# Minibinder replacements at a strand edge of RuvC

This site poses a problem of polar chemistry: an exposed β-strand edge lies among charged side chains, and a binder that displaces water there must offer hydrogen bonds and countercharges in return. The target is the crossover junction endodeoxyribonuclease RuvC from a candidate-phyla bacterium, and the binder has 87 residues. Every structure here is predicted, and every binding verdict rests on a computed interface score, not a measurement.

Target sequence: MKVLGIDPGLATTGYAVIQEGGSSSLNRMKVLEAGVIRTPPGDPIPQRLKSIYDEVVRLIEEYQPQALAVEQLFFNQNVTTAMVVSQARGVVLLAAHCLQVESYTPLEVKRQISGYGRAKKPQIQAMVQRLLGLRELPKPDDAADALAVALCHLLRYRSKLSPLRKRR

Starting binder: DAAREAHLRLIAELVGRPVESLRSARIDSMELYPAAPDAPDAPDGDRVGVKVIAQERRPGGERESVLYAYVPRASLAVLRRAIEALR

The two are predicted to dock like this:
Amino acid sequence: MKVLGIDPGLATTGYAVIQEGGSSSLNRMKVLEAGVIRTPPGDPIPQRLKSIYDEVVRLIEEYQPQALAVEQLFFNQNVTTAMVVSQARGVVLLAAHCLQVESYTPLEVKRQISGYGRAKKPQIQAMVQRLLGLRELPKPDDAADALAVALCHLLRYRSKLSPLRKRR
Amino acid sequence: DAAREAHLRLIAELVGRPVESLRSARIDSMELYPAAPDAPDAPDGDRVGVKVIAQERRPGGERESVLYAYVPRASLAVLRRAIEALR
């Protein structure tokens, strides 16, 4: 299974493409690409949103992922920031309209990766790094956050494949 | 030009990407990417992990990316030269 993970933002949108390994002996997840989409702060918002949309469409065309995993808004952000993130998130959802789309809150991501919803960022980053077999996470943090969202989805997908059914 | 296209096709083949996805990118660098102690290993012992850093600039924005690949060790010098030629 190949997943496109997205951490939406107007100035910077993080993305990651990860793939479940098919080898029965290793059964490892592989990072194919991780990075960011940047838009100029001086450009009109509609043009910045179009740029995010176009790049996500290109990523979907390049990788043909089965699913998009996207970060959901959570409480404790100021209203202005939440509105801008919602706009970026909206065009990401539109670009992925033909895919299976799953949204994850920051707490859900933390819980899925570490088993502990109150885990601190360094703990989550260490688990992501280890589970993906990376010596270091990509910079900037937006790309690493997108990796975490994508990883969260793959871990949920694996948990849906019952261990008893896989062994039978 | 023909030389640029040949270098781009070589990079695409070695990193396992369609050449079309790389045509609009500026390939900045390549770094060796040694496996973490508990990372999945390559089944083939003559392969090494690499990170290829690329930027794609378009009207209205840019995409900055790290491409992760396992390439034959024997291909490292050729891959490095191809990337330098495109910079």

At the start, the binder's third strand pairs with the target's edge, its Glu62, Glu64, Val66 and Tyr68 making backbone hydrogen bonds to target Arg38, Val36, Ala34 and Leu32, respectively. Each mutant is made from the best design so far and compared with it.

Mutant 1. K51N replaces a second-strand lysine that forms a salt bridge with target Glu136, and E62S a third-strand glutamate bonded to the backbone of target Arg38. Predicted binding is stronger, and both replacements carry forward. Ser62 keeps the backbone bond, which needs no particular side chain. Asn51 gives up the bridge, but binder Glu31 no longer sits close to target Glu136, and relief of that repulsion may help.

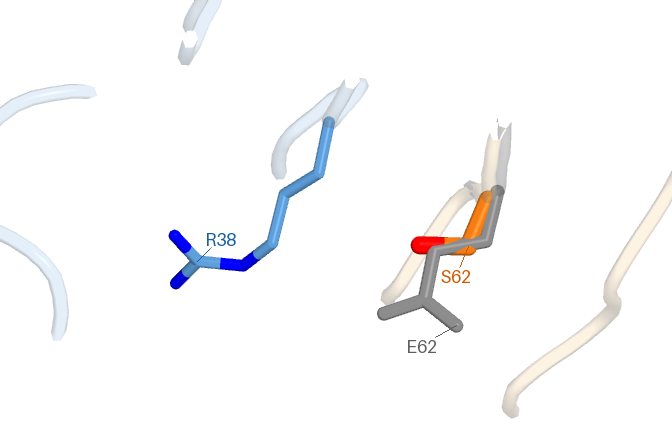
E62S beside target Arg38, with the old side chain gray, the new one orange and target residues blue. These views use one predicted model apiece and draw its polar contacts as dashes; only those that persist from model to model count as bonds in the text.

Mutant 2. R17K changes a loop arginine that lies against target Leu32 and hydrogen-bonds to its backbone, while L67M changes a third-strand leucine resting on target Glu33. The mutant scores far below the best design so far. It has no reliably predicted binding mode. Lysine keeps the charge but lacks arginine's flat, multi-donor head, which may matter, though the methionine could also be responsible.

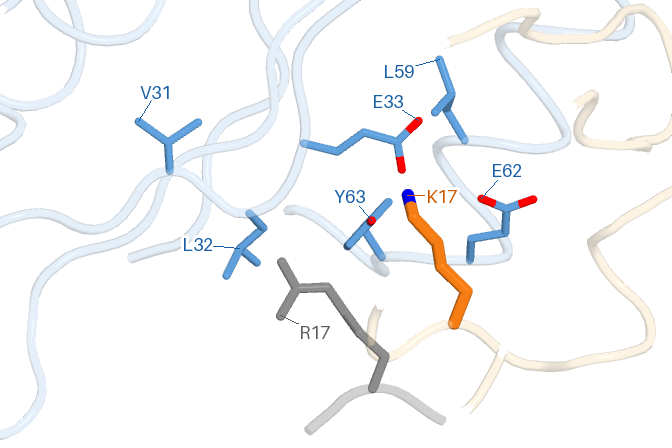
R17K overlaid on the earlier design's pose, near target Leu32, Glu33, Glu62 and Tyr63.

Mutant 3. V15T, in the first helix, and I53R, in the second strand, replace residues with no consistent target contact. This pair is superior by the score and is kept. Arg53 forms a salt bridge with target Glu136, and binder Arg17 trades its backbone bond for a bridge to target Glu33. Better charge pairing is the likely reason, although Thr15 could contribute indirectly.

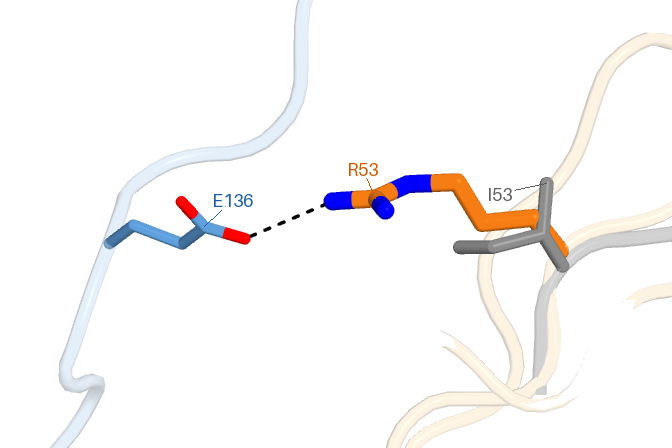
I53R with target Glu136.

Mutant 4. P43E alters a loop proline that makes no lasting contact. R58Q removes a second-strand arginine that bridges to target Glu55 and lies against the target's own Arg58, despite their like charges. Predicted binding is much weaker. Gln58 only grazes those residues, and Glu43 finds no partner. Losing the bridge while making the binder more negative probably suits this acidic site poorly.

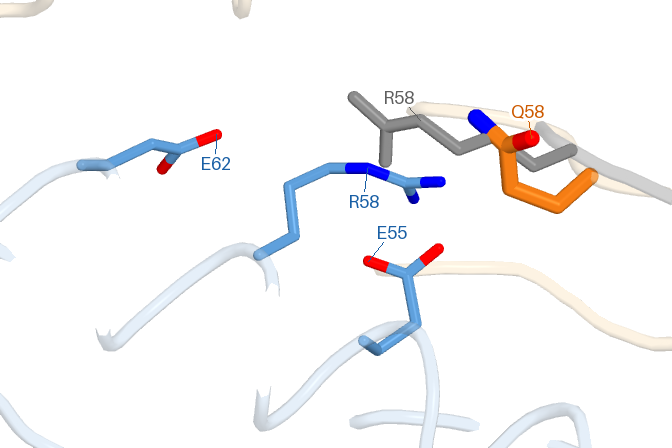
R58Q near target Glu55, Arg58 and Glu62.

Mutant 5. P37K replaces a loop proline that brushes target Arg135, and S65A a third-strand serine lying against target Glu33. By the score, the result is far inferior. Ala65 still meets that glutamate and Lys37 has no partner, while binder Pro18 and Ser21 lose interactions with target Glu62. These small shifts do not explain so large a drop.

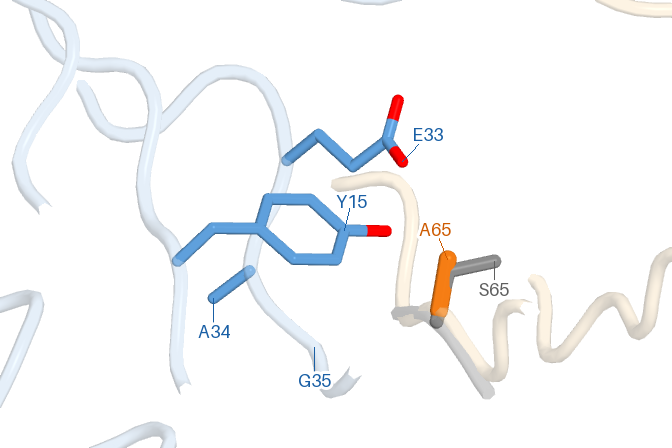
S65A among target Tyr15, Glu33, Ala34 and Gly35.

Mutant 6. Y68L and Y70P both fall in the third strand. Binder Tyr68 covers target Val31, Leu32, Glu33 and Leu134 and bonds to the Leu32 backbone, whereas binder Tyr70 has no regular contact. The mutant scores well below the best design so far. Leu68 retains only target Val31, and the backbone bond and binder Arg53's bridge disappear. Leucine may cover too little, or proline, lacking an amide hydrogen, may disrupt the strand.

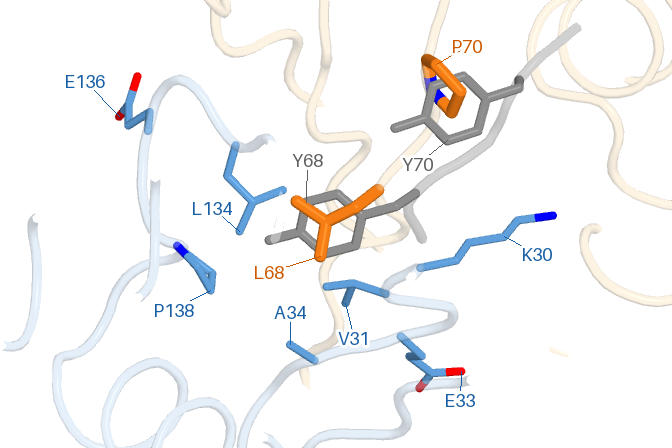
Y68L and Y70P near target Val31, Glu33, Ala34 and Leu134.

Mutant 7. Y33F removes a hydroxyl from a first-strand residue that skims target Glu136, and P59T replaces a second-strand proline at the fringe of target Ser51. Predicted binding is essentially unchanged, so neither is kept. Phe33 makes no regular contact and Thr59 stays marginal, as expected of peripheral positions.

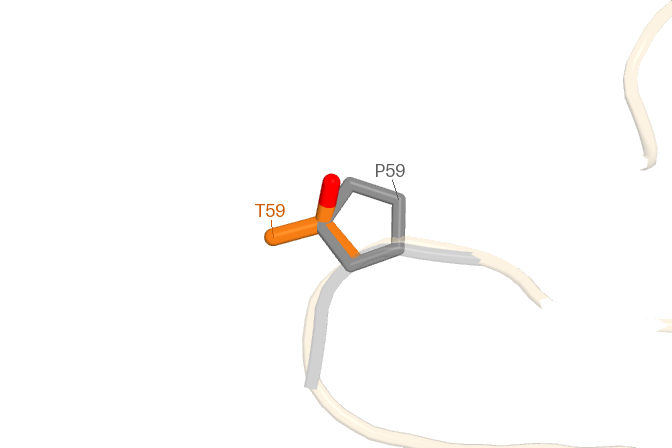
P59T, with no target residue close enough to draw.

Mutant 8. H7L and L14A change first-helix residues, neither of which holds a contact with the target. Predicted binding is stronger, making this the best design so far. The new side chains also stay clear of the interface, but binder Arg17 now lies against target Glu62 and Tyr63, and binder Tyr33 against target Arg135. The gain is presumably indirect, perhaps from the helix settling differently.

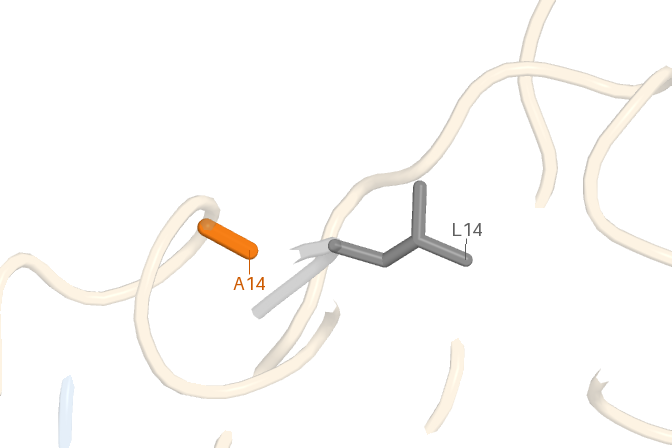
L14A, with the old binder overlaid on the new pose and no target residue near enough to draw.

Mutant 9. R17L replaces the loop arginine that bridges to target Glu33 and Glu62 and leans on target Tyr63. G60Y replaces a loop glycine whose backbone bonds to target Ser51. The mutant is inferior by the score. Leu17 still meets target Glu62 and Tyr63 but cannot pair with a charge, while Tyr60 swaps the hydrogen bond for contact with target Gln47 and Ser51. The added nonpolar surface apparently fails to repay the polar losses.

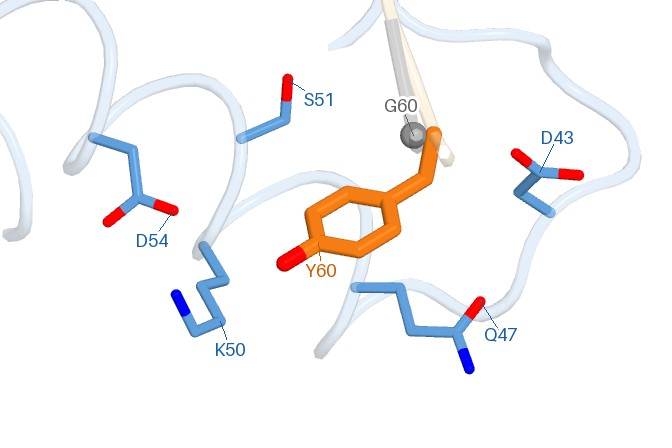
G60Y near target Gln47, Lys50, Ser51 and Asp54.

Mutant 10. D38E lengthens a loop aspartate with no settled partner, and G61L replaces a third-strand glycine just within reach of target Arg38, Pro40 and Ser51. It scores level with the best design so far, which stays. Glu38 brushes target Lys30, and Leu61 nestles against target Ile37, Ser51 and Glu55, but binder Gly60 loses its hydrogen bond. Gain and loss may cancel.

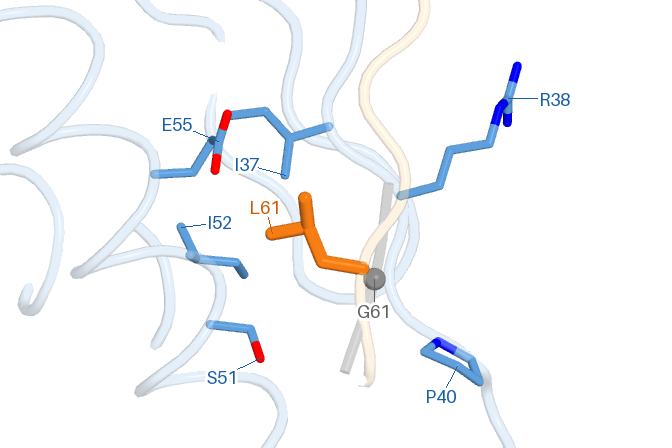
G61L among target Ile37, Arg38, Ser51 and Glu55.

Mutant 11. R58P and R63Y remove two binder arginines that bridge to target Glu55. The second, in the third strand, also bridges to target Glu33 and Glu62, hydrogen-bonds to target Tyr15 and touches target Leu59. Predicted binding is far weaker. No dependable complex emerges, plausibly because the acidic cluster loses countercharges, though proline may also distort the second strand.

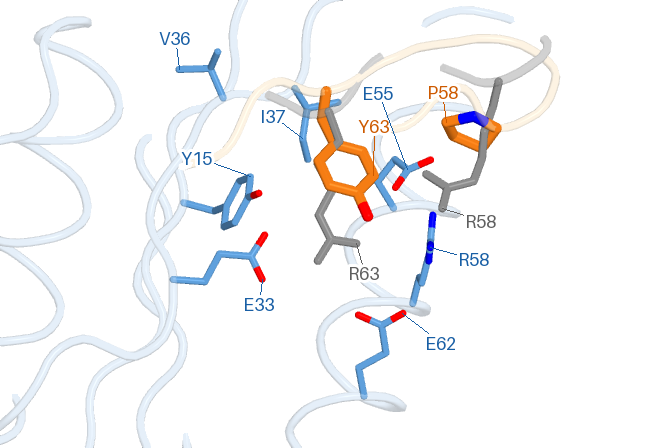
R63Y and R58P near target Tyr15, Glu33, Glu55 and Glu62.

Mutant 12. L67R changes the third-strand leucine on target Glu33, and Y68F takes the hydroxyl from its neighbor, which covers target Val31 through Glu33 and Leu134. The pair scores far below the best design so far. Arg67 bridges to target Glu33 and Glu62 and bonds to target Tyr63, but binder Arg17 loses its bridges to those same glutamates. Phe68 keeps only the backbone bond. Competition between the arginines, the lost ring contacts, or both could be responsible.

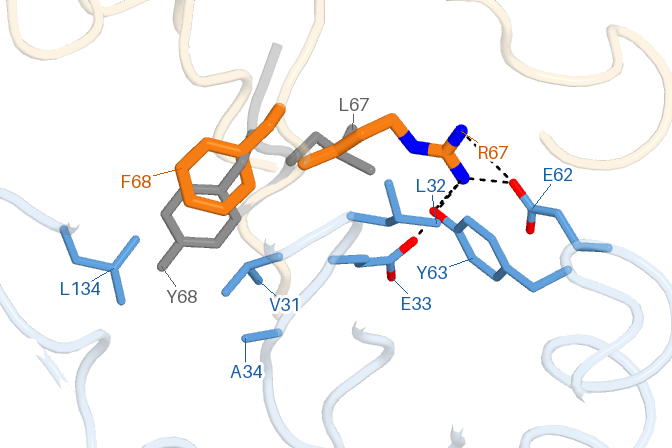
Y68F and L67R near target Val31, Leu32, Glu33, Glu62 and Tyr63.

Mutant 13. A39I replaces a loop alanine without a stable contact, and V66L a third-strand valine paired with the backbone of target Ala34. The score hardly moves, and neither is adopted. Leu66 keeps the pairing and reaches target Glu136 and Pro138, and binder Tyr68 bonds to the backbone of that glutamate. Binder Arg63, however, loses its bridge to target Glu55, possibly offsetting the gains.

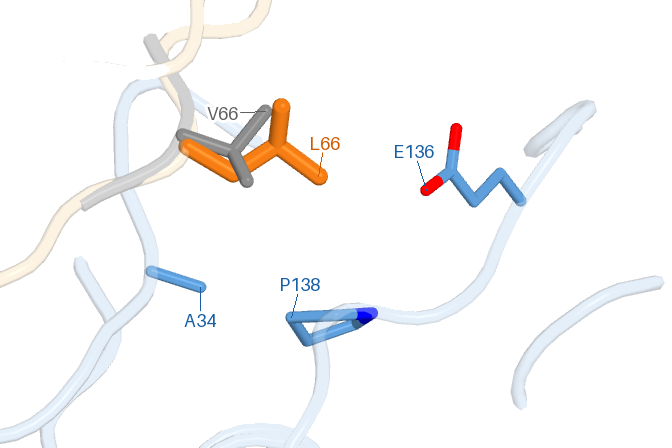
V66L with target Ala34, Glu136 and Pro138.

Mutant 14. T15I alters a first-helix threonine that grazes target Leu32 and Tyr63, and S65N the third-strand serine against target Glu33. Predicted binding stays about the same, and the pair is set aside. Ile15 remains peripheral. Asn65 hydrogen-bonds to target Tyr15 and Glu33 while binder Arg63 loses its bond to that tyrosine, suggesting an exchange of partners with little net benefit.

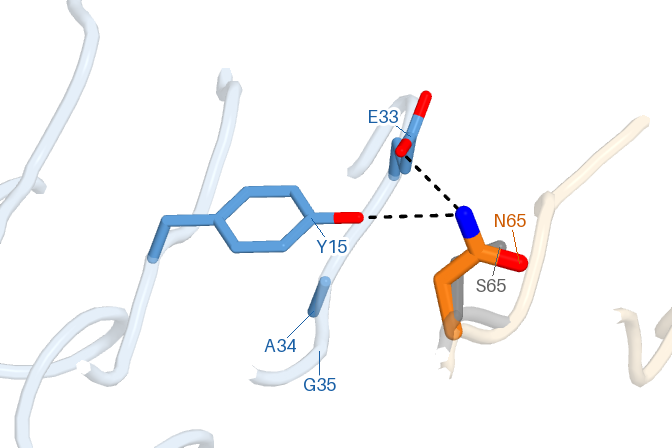
S65N beside target Tyr15 and Glu33.

Mutant 15. E31M removes a first-strand charge close to target Glu136. E64D shortens a third-strand glutamate that bonds to the backbone of target Val36, lies against it and target Arg38, and bridges to the latter. The result is comparable by the score and is not kept. Asp64 preserves the backbone bond and bridge with less surface contact, and Met31 has no partner. Any relief of repulsion appears small or offset.

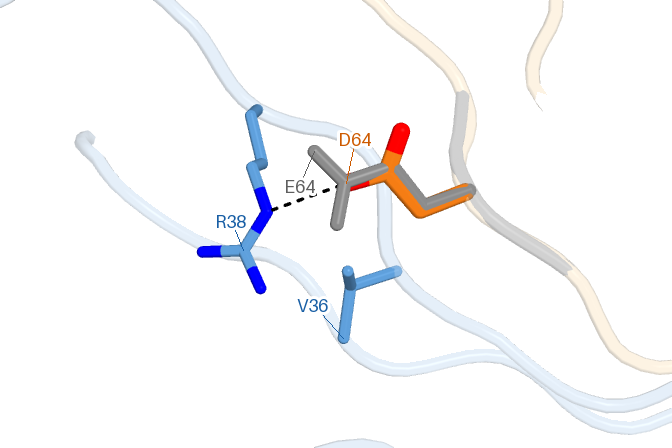
E64D with target Val36 and Arg38.

Mutant 16. E31M again removes the charge near target Glu136, now with E64N at the glutamate engaging target Val36 and Arg38. Predicted binding shows no real change, so the best design so far stands. Asn64 keeps only the backbone bond, and Met31 skims target Glu136. Since this mutant and the previous one differ only at binder position 64, the bridge to target Arg38 seems to contribute little.

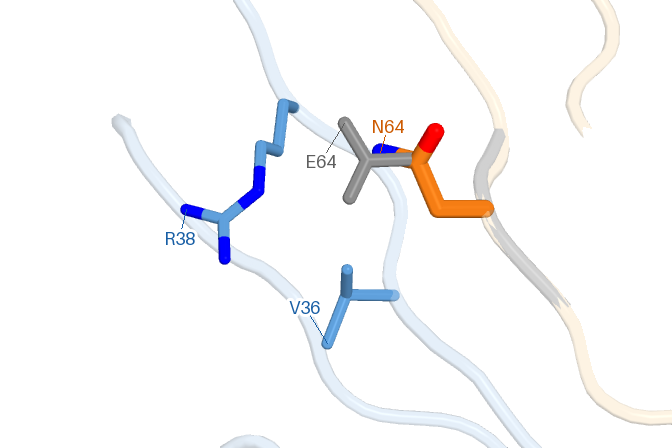
E64N with target Val36 and Arg38.

Mutant 17. G60P replaces the loop glycine bonded to target Ser51, and R63P the third-strand arginine serving target Tyr15, Glu33, Glu55 and Glu62. This mutant is greatly inferior by the score. Its placement on the target is uncertain. The prolines remove a central charge and constrain the backbone where strand pairing begins, and either effect could be costly.

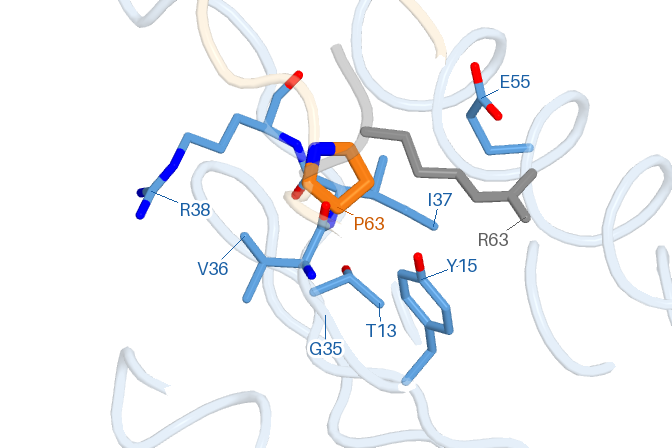
R63P overlaid on the earlier design's pose, near target Tyr15, Val36, Ile37 and Glu55.

Mutant 18. R63Y replaces the arginine in the target's acidic cluster, and Y68M the tyrosine over target Val31, Leu32 and Leu134. Predicted binding is much weaker. Again no trustworthy binding mode is found. Tyrosine cannot supply the charge, nor methionine the ring, so two likely anchors are probably compromised together.

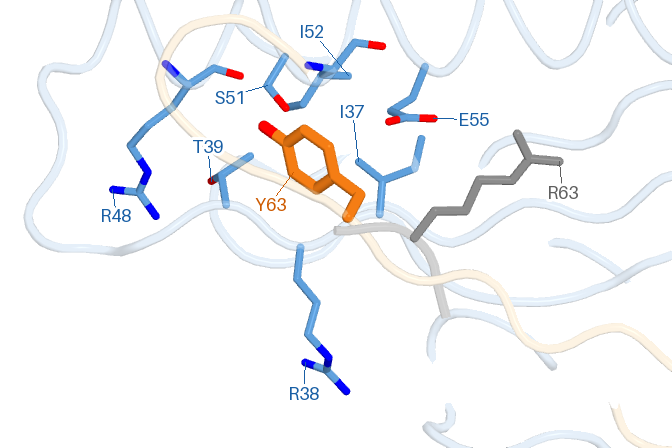
R63Y overlaid on the earlier design's pose, near target Ile37, Arg38, Ser51 and Glu55.

The best design overall is mutant 8, carrying H7L, L14A, V15T, K51N, I53R and E62S. It scores far above the start, and its interface is confidently predicted.

Final binder: DAAREALLRLIAEATGRPVESLRSARIDSMELYPAAPDAPDAPDGDRVGVNVRAQERRPGGSRESVLYAYVPRASLAVLRRAIEALR

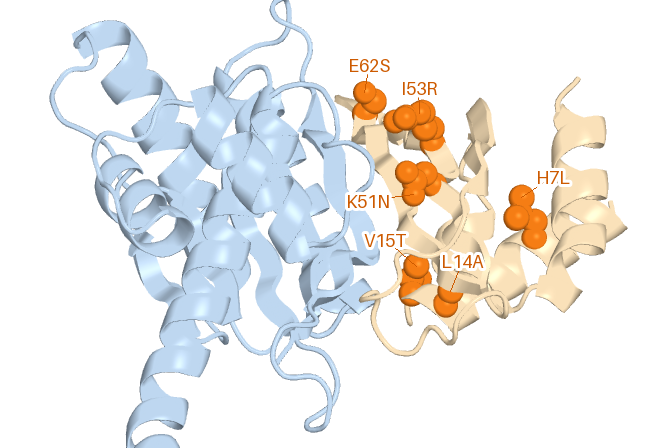
The final complex, with the target pale blue, the binder pale orange and side chains that differ from the start as orange spheres.

The predictions favor a binder that pairs its backbone with target Leu32, Ala34, Val36 and Arg38 and presents arginines to the neighboring acids. Binder Arg17, Arg58 and Arg63 serve the cluster of target Glu33, Glu55 and Glu62, and every mutant replacing one of them scores lower. The same holds for binder Tyr68, whose ring covers target Val31, Leu32 and Leu134. Because replacements come in pairs, these assignments remain inferences.

The favored design also has arginine at binder position 53, facing target Glu136, and a small serine at 62. Binder position 64 accepts an acid or an amide, and 66 takes valine or leucine. Extra contacts from positions 61, 65 and 66 bring no predicted gain when existing ones are lost, whereas changes in the first helix can help without touching the target. The predictions argue against neutralizing the three central arginines, replacing Tyr68, putting proline in or beside the pairing strand, and adding a charge at position 67 that competes for glutamates already paired.